# Fitting a nanobody to the helices and strand of IFT27

This site on intraflagellar transport protein 27 homolog (IFT27), from Polyneoptera, posed a problem of mixed chemistry. The target's Phe154, Tyr162 and Leu170 lay among the acidic Glu155, Glu166 and Glu174, so a binder had to cover greasy surface while accommodating charges that are costly to remove from water. All structures and binding effects described here were computed, not measured.

Target sequence: MPNILRSKCAIVGDSTVGKTAVTQMFISDGRNFPKNYNLTCGVELGIRTVSIPDTDDVVELFLYDSSGRDLYADYLPKYWHEPNMLLAVYDVTSQISLDSVGRWVSMVRNSIPVRGASNAPGVLFGNKTDLKERRTVSPKAGASLAERLGLQYFEGSAKENYGIEEPFYLLAHEWHKFITEKRAGFDLIT

Starting nanobody: EVQLLESGGGLVQPGGSLRLSCAASGFTFSRHVMSWVRQAPGKGPEWVSGIFVVPGKAYYADSVKGRFTISRDNSKNTLYLQMNSLRAEDTAVYYCAKTVGLRSIGDVIYRGQGTLVTVSS

Numbering runs sequentially along each chain, without an antibody scheme, so every residue above 121 is the target's. Each step made paired replacements in the parent, the best binder up to that point.

## CDR1 and CDR2 around target Phe154

Step 1 assessed histidine 32 to asparagine with valine 33 to isoleucine; the binder was predicted to outperform the starting design. Ile33 rested against target Phe154, which valine had only grazed, while Asn32 gave up a faint contact with target Gln152. The extra methylene may have improved hydrophobic packing, though neither replacement was tested alone. Both were kept.

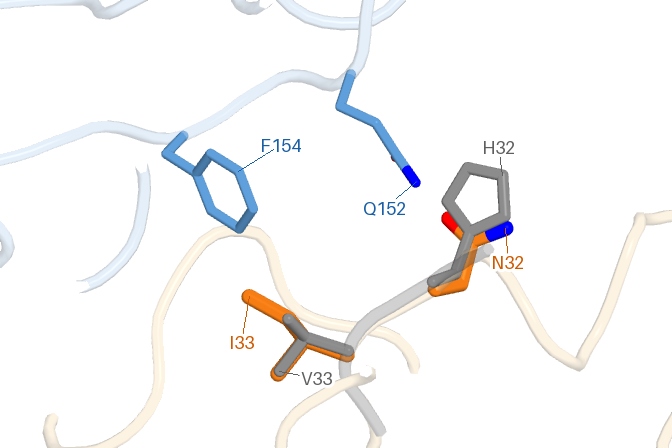
Valine 33 to isoleucine and histidine 32 to asparagine near target Gln152 and Phe154, with old side chains gray, new ones orange and target residues blue. Dashes in these pictures mark polar contacts in a single prediction; the text goes by what most predictions agree on, which may be fewer bonds.

In step 2, phenylalanine 52 to glycine with glycine 106 to glutamate rendered the binder more potent in the prediction. The binder lost its ring's contacts with target Phe154 and Glu166, but its Val53 now met Phe154 and made a backbone hydrogen bond to Glu166. Removing bulk plausibly let CDR2 settle against the site. Binder Glu106 only brushed target Pro139. Both replacements entered the parent.

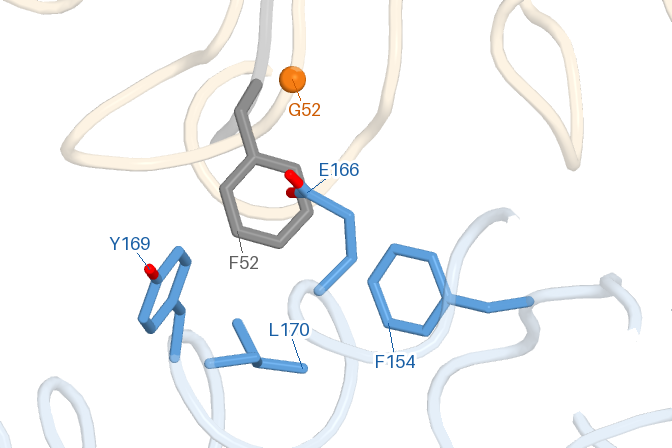
Phenylalanine 52 to glycine near target Phe154 and Glu166.

Step 3 paired asparagine 32 to histidine with valine 54 to histidine, and predicted binding resembled the parent's. Binder His54 added hydrogen bonds to target His173 and the backbone of target Ser51, while position 32 stayed peripheral. The new bonds may only have repaid the cost of displacing water. The parent stayed.

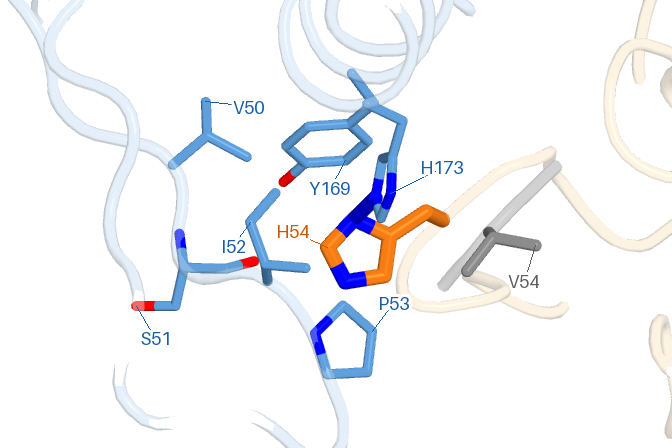
Valine 54 to histidine near target Ser51, Pro53 and His173.

Under arginine 31 to lysine and proline 55 to alanine, in step 4, modelled binding was preserved. Like arginine, Lys31 lay along target Gln152 and Leu170 and formed a salt bridge with Glu174, as suits a long, positive side chain. Binder position 55 made only glancing contact either way. Neither replacement was adopted.

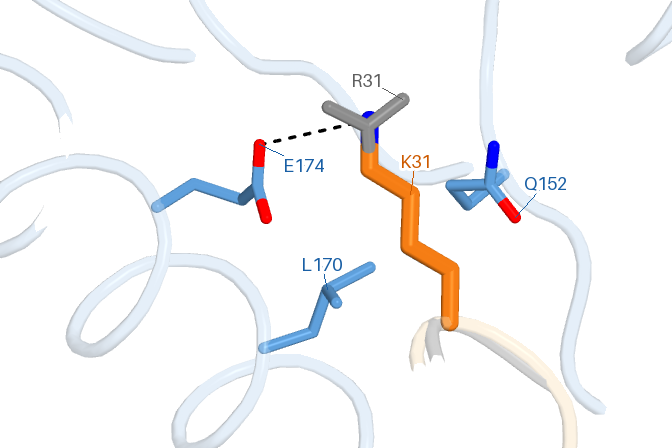
Arginine 31 to lysine near target Gln152, Leu170 and Glu174.

## Target Tyr162 and the adjoining helix

Step 5 assessed asparagine 32 to leucine with serine 104 to methionine; the binder was predicted to underperform the parent. Leu32 found no stable partner, and Met104 in CDR3 exchanged a slight touch on target Tyr162 for contact with Lys132. Both greasy side chains may have been poorly buried, but the contacts gave no clear cause. The pair was dropped.

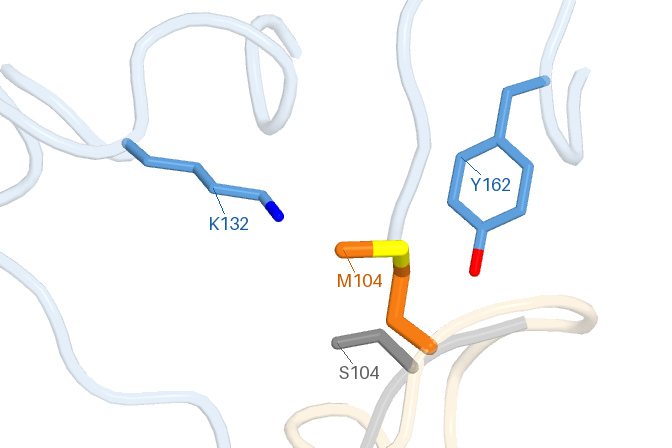
Serine 104 to methionine near target Lys132 and Tyr162.

In step 6, arginine 31 to phenylalanine with valine 53 to proline made the binder far less potent in the model. Phe31 kept arginine's neighbors but could not form the salt bridge to target Glu174. The binder's new proline, lacking an amide hydrogen, lost the backbone bond to target Glu166. Either loss could have mattered, and the parent stood.

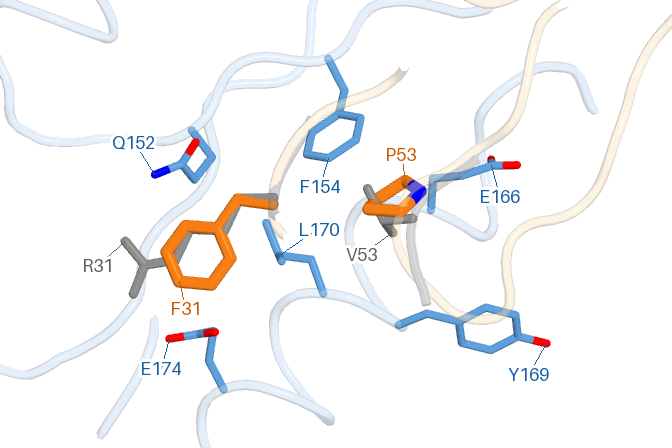
Arginine 31 to phenylalanine and valine 53 to proline near target Phe154, Glu166 and Glu174.

Step 7 combined valine 53 to histidine with leucine 102 to tryptophan, and computed binding trailed the parent's. His53 added contact with target Leu170 and a hydrogen bond to Glu166, and Trp102 reached target Gly163. However, binder Val100 lost its backbone pairing with target Glu155, suggesting that the added bulk shifted CDR3 away from the strand. Neither was kept.

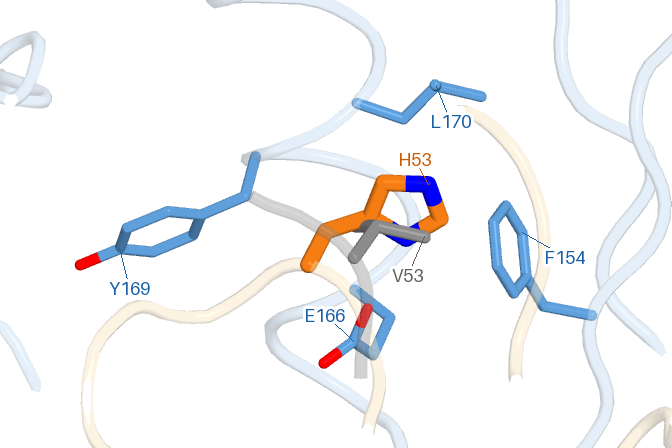
Valine 53 to histidine near target Phe154, Glu166 and Leu170.

## CDR3 beside target Glu155

Under proline 55 to histidine and glycine 101 to tyrosine, in step 8, predicted binding was severely impaired. Both positions had made little contact; now His55 bonded to the backbone of target Ser51 and Tyr101 pressed against target Thr129 and Glu155. Yet binder Asp107 lost its bond to target Tyr162, and binder Ile109 left target Lys140. Accommodating the rings may have disturbed the wider fit, and the variant was discarded.

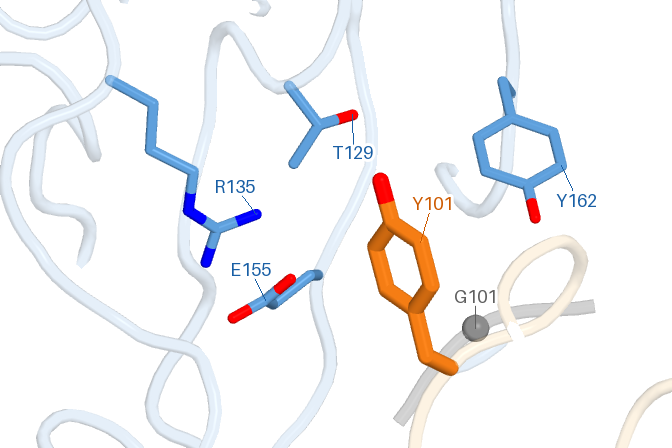
Glycine 101 to tyrosine near target Thr129, Glu155 and Tyr162.

Step 9 assessed glycine 101 to glutamine with isoleucine 109 to leucine; the binder was predicted to outperform the parent. Gln101, whose flexible amide can both donate and accept hydrogen bonds, bonded to target Glu155 and Tyr162. Leu109 retained target Pro139 and Lys140 and also reached Ala143. Binder Asp107 lost its bond to Tyr162 but escaped the like charge of Glu155. Any of these gains could have contributed, and this variant became the parent.

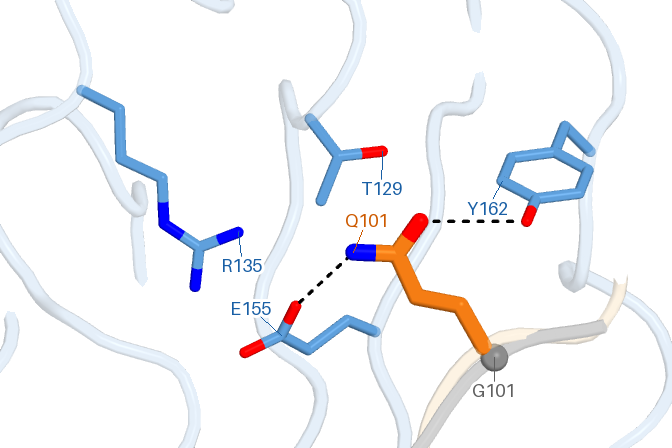
Glycine 101 to glutamine near target Thr129, Glu155 and Tyr162.

## The helices flanking the strand

In step 10, arginine 31 to histidine with glycine 52 to lysine left the binder far less potent by prediction. His31 replaced the salt bridge to target Glu174 with a hydrogen bond. Lys52 gained salt bridges to target Glu165 and Glu166, but binder Val100 and Gln101 lost their hydrogen bonds to the target. Local charge pairing apparently could not offset these losses, and the parent remained.

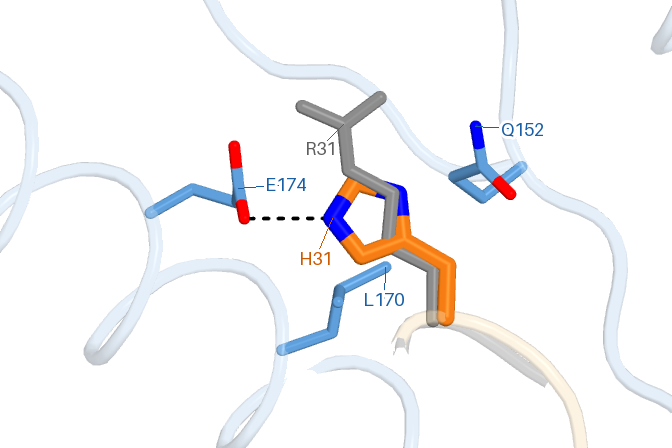
Arginine 31 to histidine near target Gln152, Leu170 and Glu174.

Step 11 joined arginine 31 to lysine with leucine 109 to tyrosine, and modelled binding fell behind the parent's. Lys31 held the salt bridge, whereas Tyr109 lost leucine's seat on target Pro139, Lys140 and Ala143. Because lysine had been tolerated in step 4, tyrosine was the likelier cause. Both were set aside.

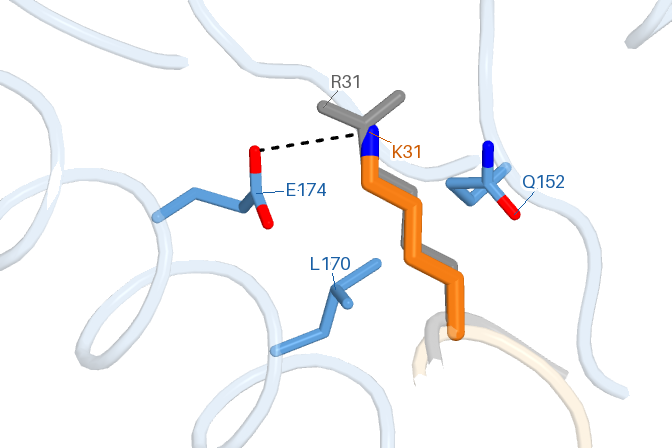
Arginine 31 to lysine beside target Gln152, Leu170 and Glu174.

Under valine 100 to histidine and aspartate 107 to valine, in step 12, predicted binding was greatly impaired. In the parent, Val100 lay on target Tyr153 and Glu155, and Asp107 on target Pro139. The variant could not be placed reliably, so its contacts offered no explanation, and it was not retained.

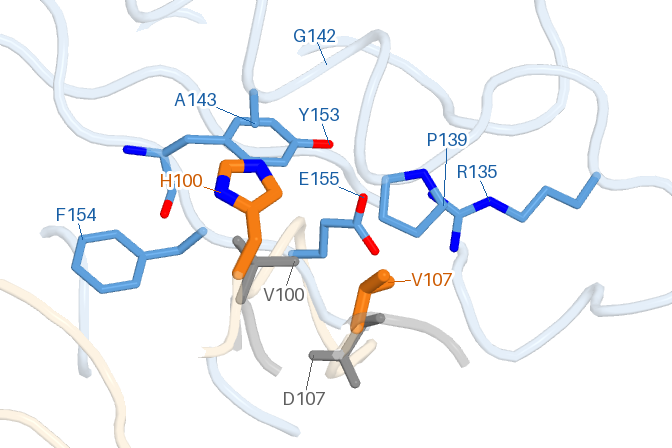
Valine 100 to histidine and aspartate 107 to valine, overlaid on the parent's pose near target Pro139, Tyr153 and Glu155.

## Backbone bonds to target Glu155 and Glu166

Step 13 assessed glycine 52 to asparagine with glutamine 101 to glycine; the binder was predicted to fall far short of the parent. Gly101 surrendered glutamine's hydrogen bonds. Asn52 leaned on target Glu166, while binder Val53 lost its backbone bond there and binder Arg103 lost its own to target Tyr162. Both loops seemed less well seated, and the pair was rejected.

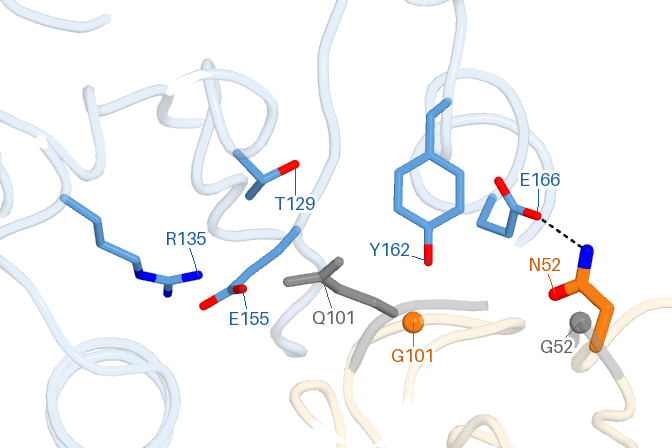
Glutamine 101 to glycine and glycine 52 to asparagine near target Glu155, Tyr162 and Glu166.

In step 14, valine 53 to tyrosine with valine 54 to threonine sharply lowered the binder's expected potency. Tyr53 reached target Leu170 but forfeited the backbone bond to Glu166, and the more polar Thr54 largely withdrew from target Pro53 and His173. CDR3 also lost hydrogen bonds, suggesting that a poor fit in CDR2 spread across the interface. The parent was unchanged.

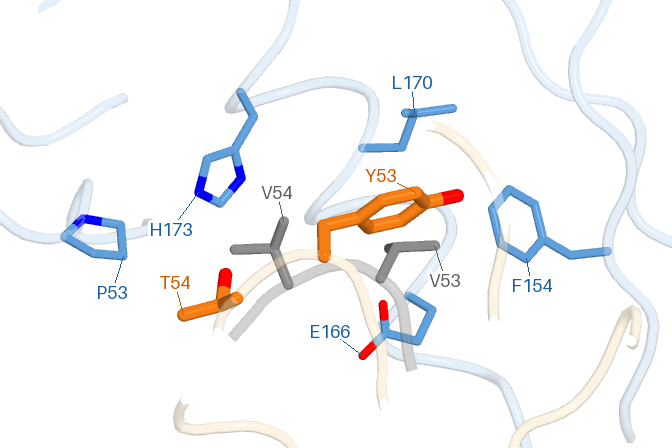
Valine 53 to tyrosine and valine 54 to threonine near target Pro53, Glu166 and His173.

## Nonpolar surfaces from target Pro139 to Phe154

Step 15 paired valine 100 to tyrosine with leucine 109 to valine, and predicted binding trailed the parent's. Tyr100 kept the backbone pairing and spread onto target Pro139 and Ala143, while the shorter Val109 lost hold of that helix. Binder Asp107 again approached target Glu155, a repulsion that may have added to the cost. Neither replacement advanced.

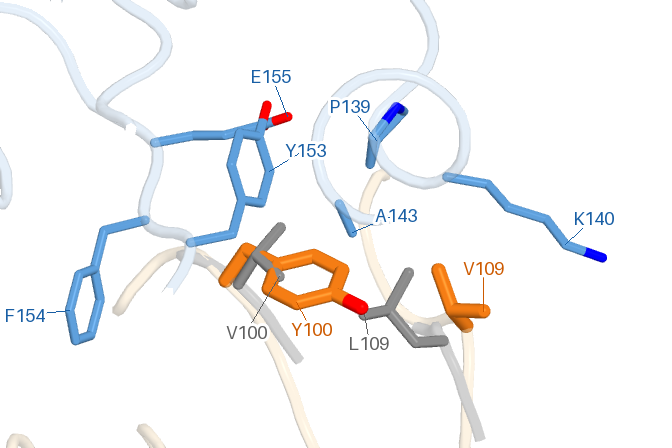
Valine 100 to tyrosine and leucine 109 to valine near target Pro139, Ala143 and Tyr153.

Under isoleucine 33 to valine and valine 54 to alanine, in step 16, computed binding was impaired. Val33 still met target Phe154. Ala54 traded target Pro53 and His173 for Tyr169 and a backbone bond to Glu166. The smaller side chains probably buried less nonpolar surface, and the parent was kept.

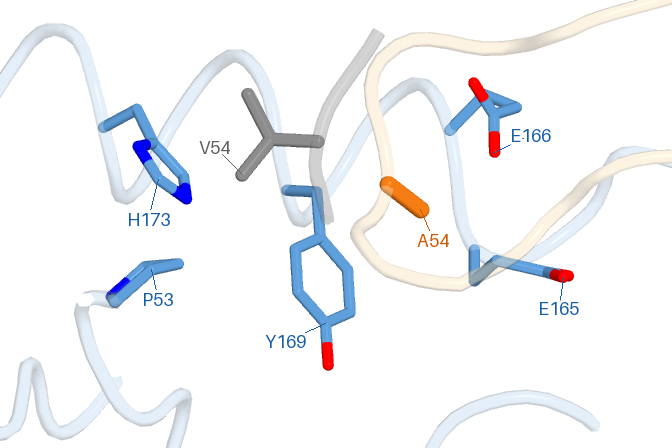
Valine 54 to alanine near target Pro53, Tyr169 and His173.

Step 17 assessed isoleucine 33 to proline with glutamine 101 to alanine; the binder was predicted to perform like the parent. Pro33 stayed on target Phe154, and Ala101 touched target Tyr162 without glutamine's hydrogen bonds. A new salt bridge from binder Glu106 to target Lys132 and a restored bond from binder Asp107 to Tyr162 may have compensated. The parent stayed.

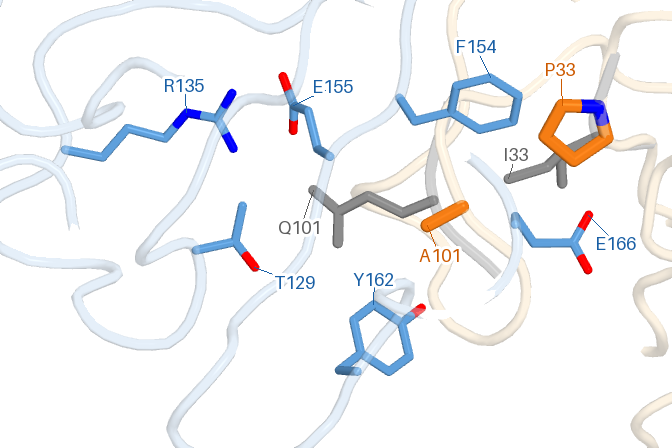
Glutamine 101 to alanine and isoleucine 33 to proline near target Phe154, Glu155 and Tyr162.

## The whole interface

The best design carried the replacements of steps 1, 2 and 9. It was predicted to bind far better than the start, through a confidently modelled interface.

Its sequence: EVQLLESGGGLVQPGGSLRLSCAASGFTFSRNIMSWVRQAPGKGPEWVSGIGVVPGKAYYADSVKGRFTISRDNSKNTLYLQMNSLRAEDTAVYYCAKTVQLRSIEDVLYRGQGTLVTVSS

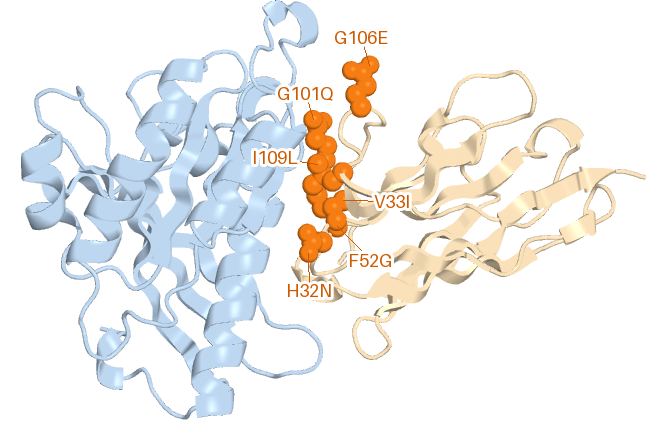
The whole complex, with the target pale blue, the binder pale orange and side chains that differ from the start as orange spheres.

In CDR1, the predictions favored a long positive side chain at binder position 31, facing target Glu174, and a nonpolar one at 33, on target Phe154. In CDR2 they favored glycine at 52, valine at 53 with its backbone bonded to target Glu166, and enough side chain at 54 to reach target Pro53 and His173.

In CDR3 they favored valine at 100, paired with the backbone of target Glu155, and leucine at 109, against the helix bearing target Ala143. Glutamine suited position 101, although alanine was tolerated alongside proline at 33.

Because replacements came in pairs, these preferences remain inferences. The predictions argued against rings at binder positions 52, 53, 100, 101 and 109, against removing the charge at 31, and against buying new side-chain contacts at the expense of the backbone hydrogen bonds to target Glu155 and Glu166.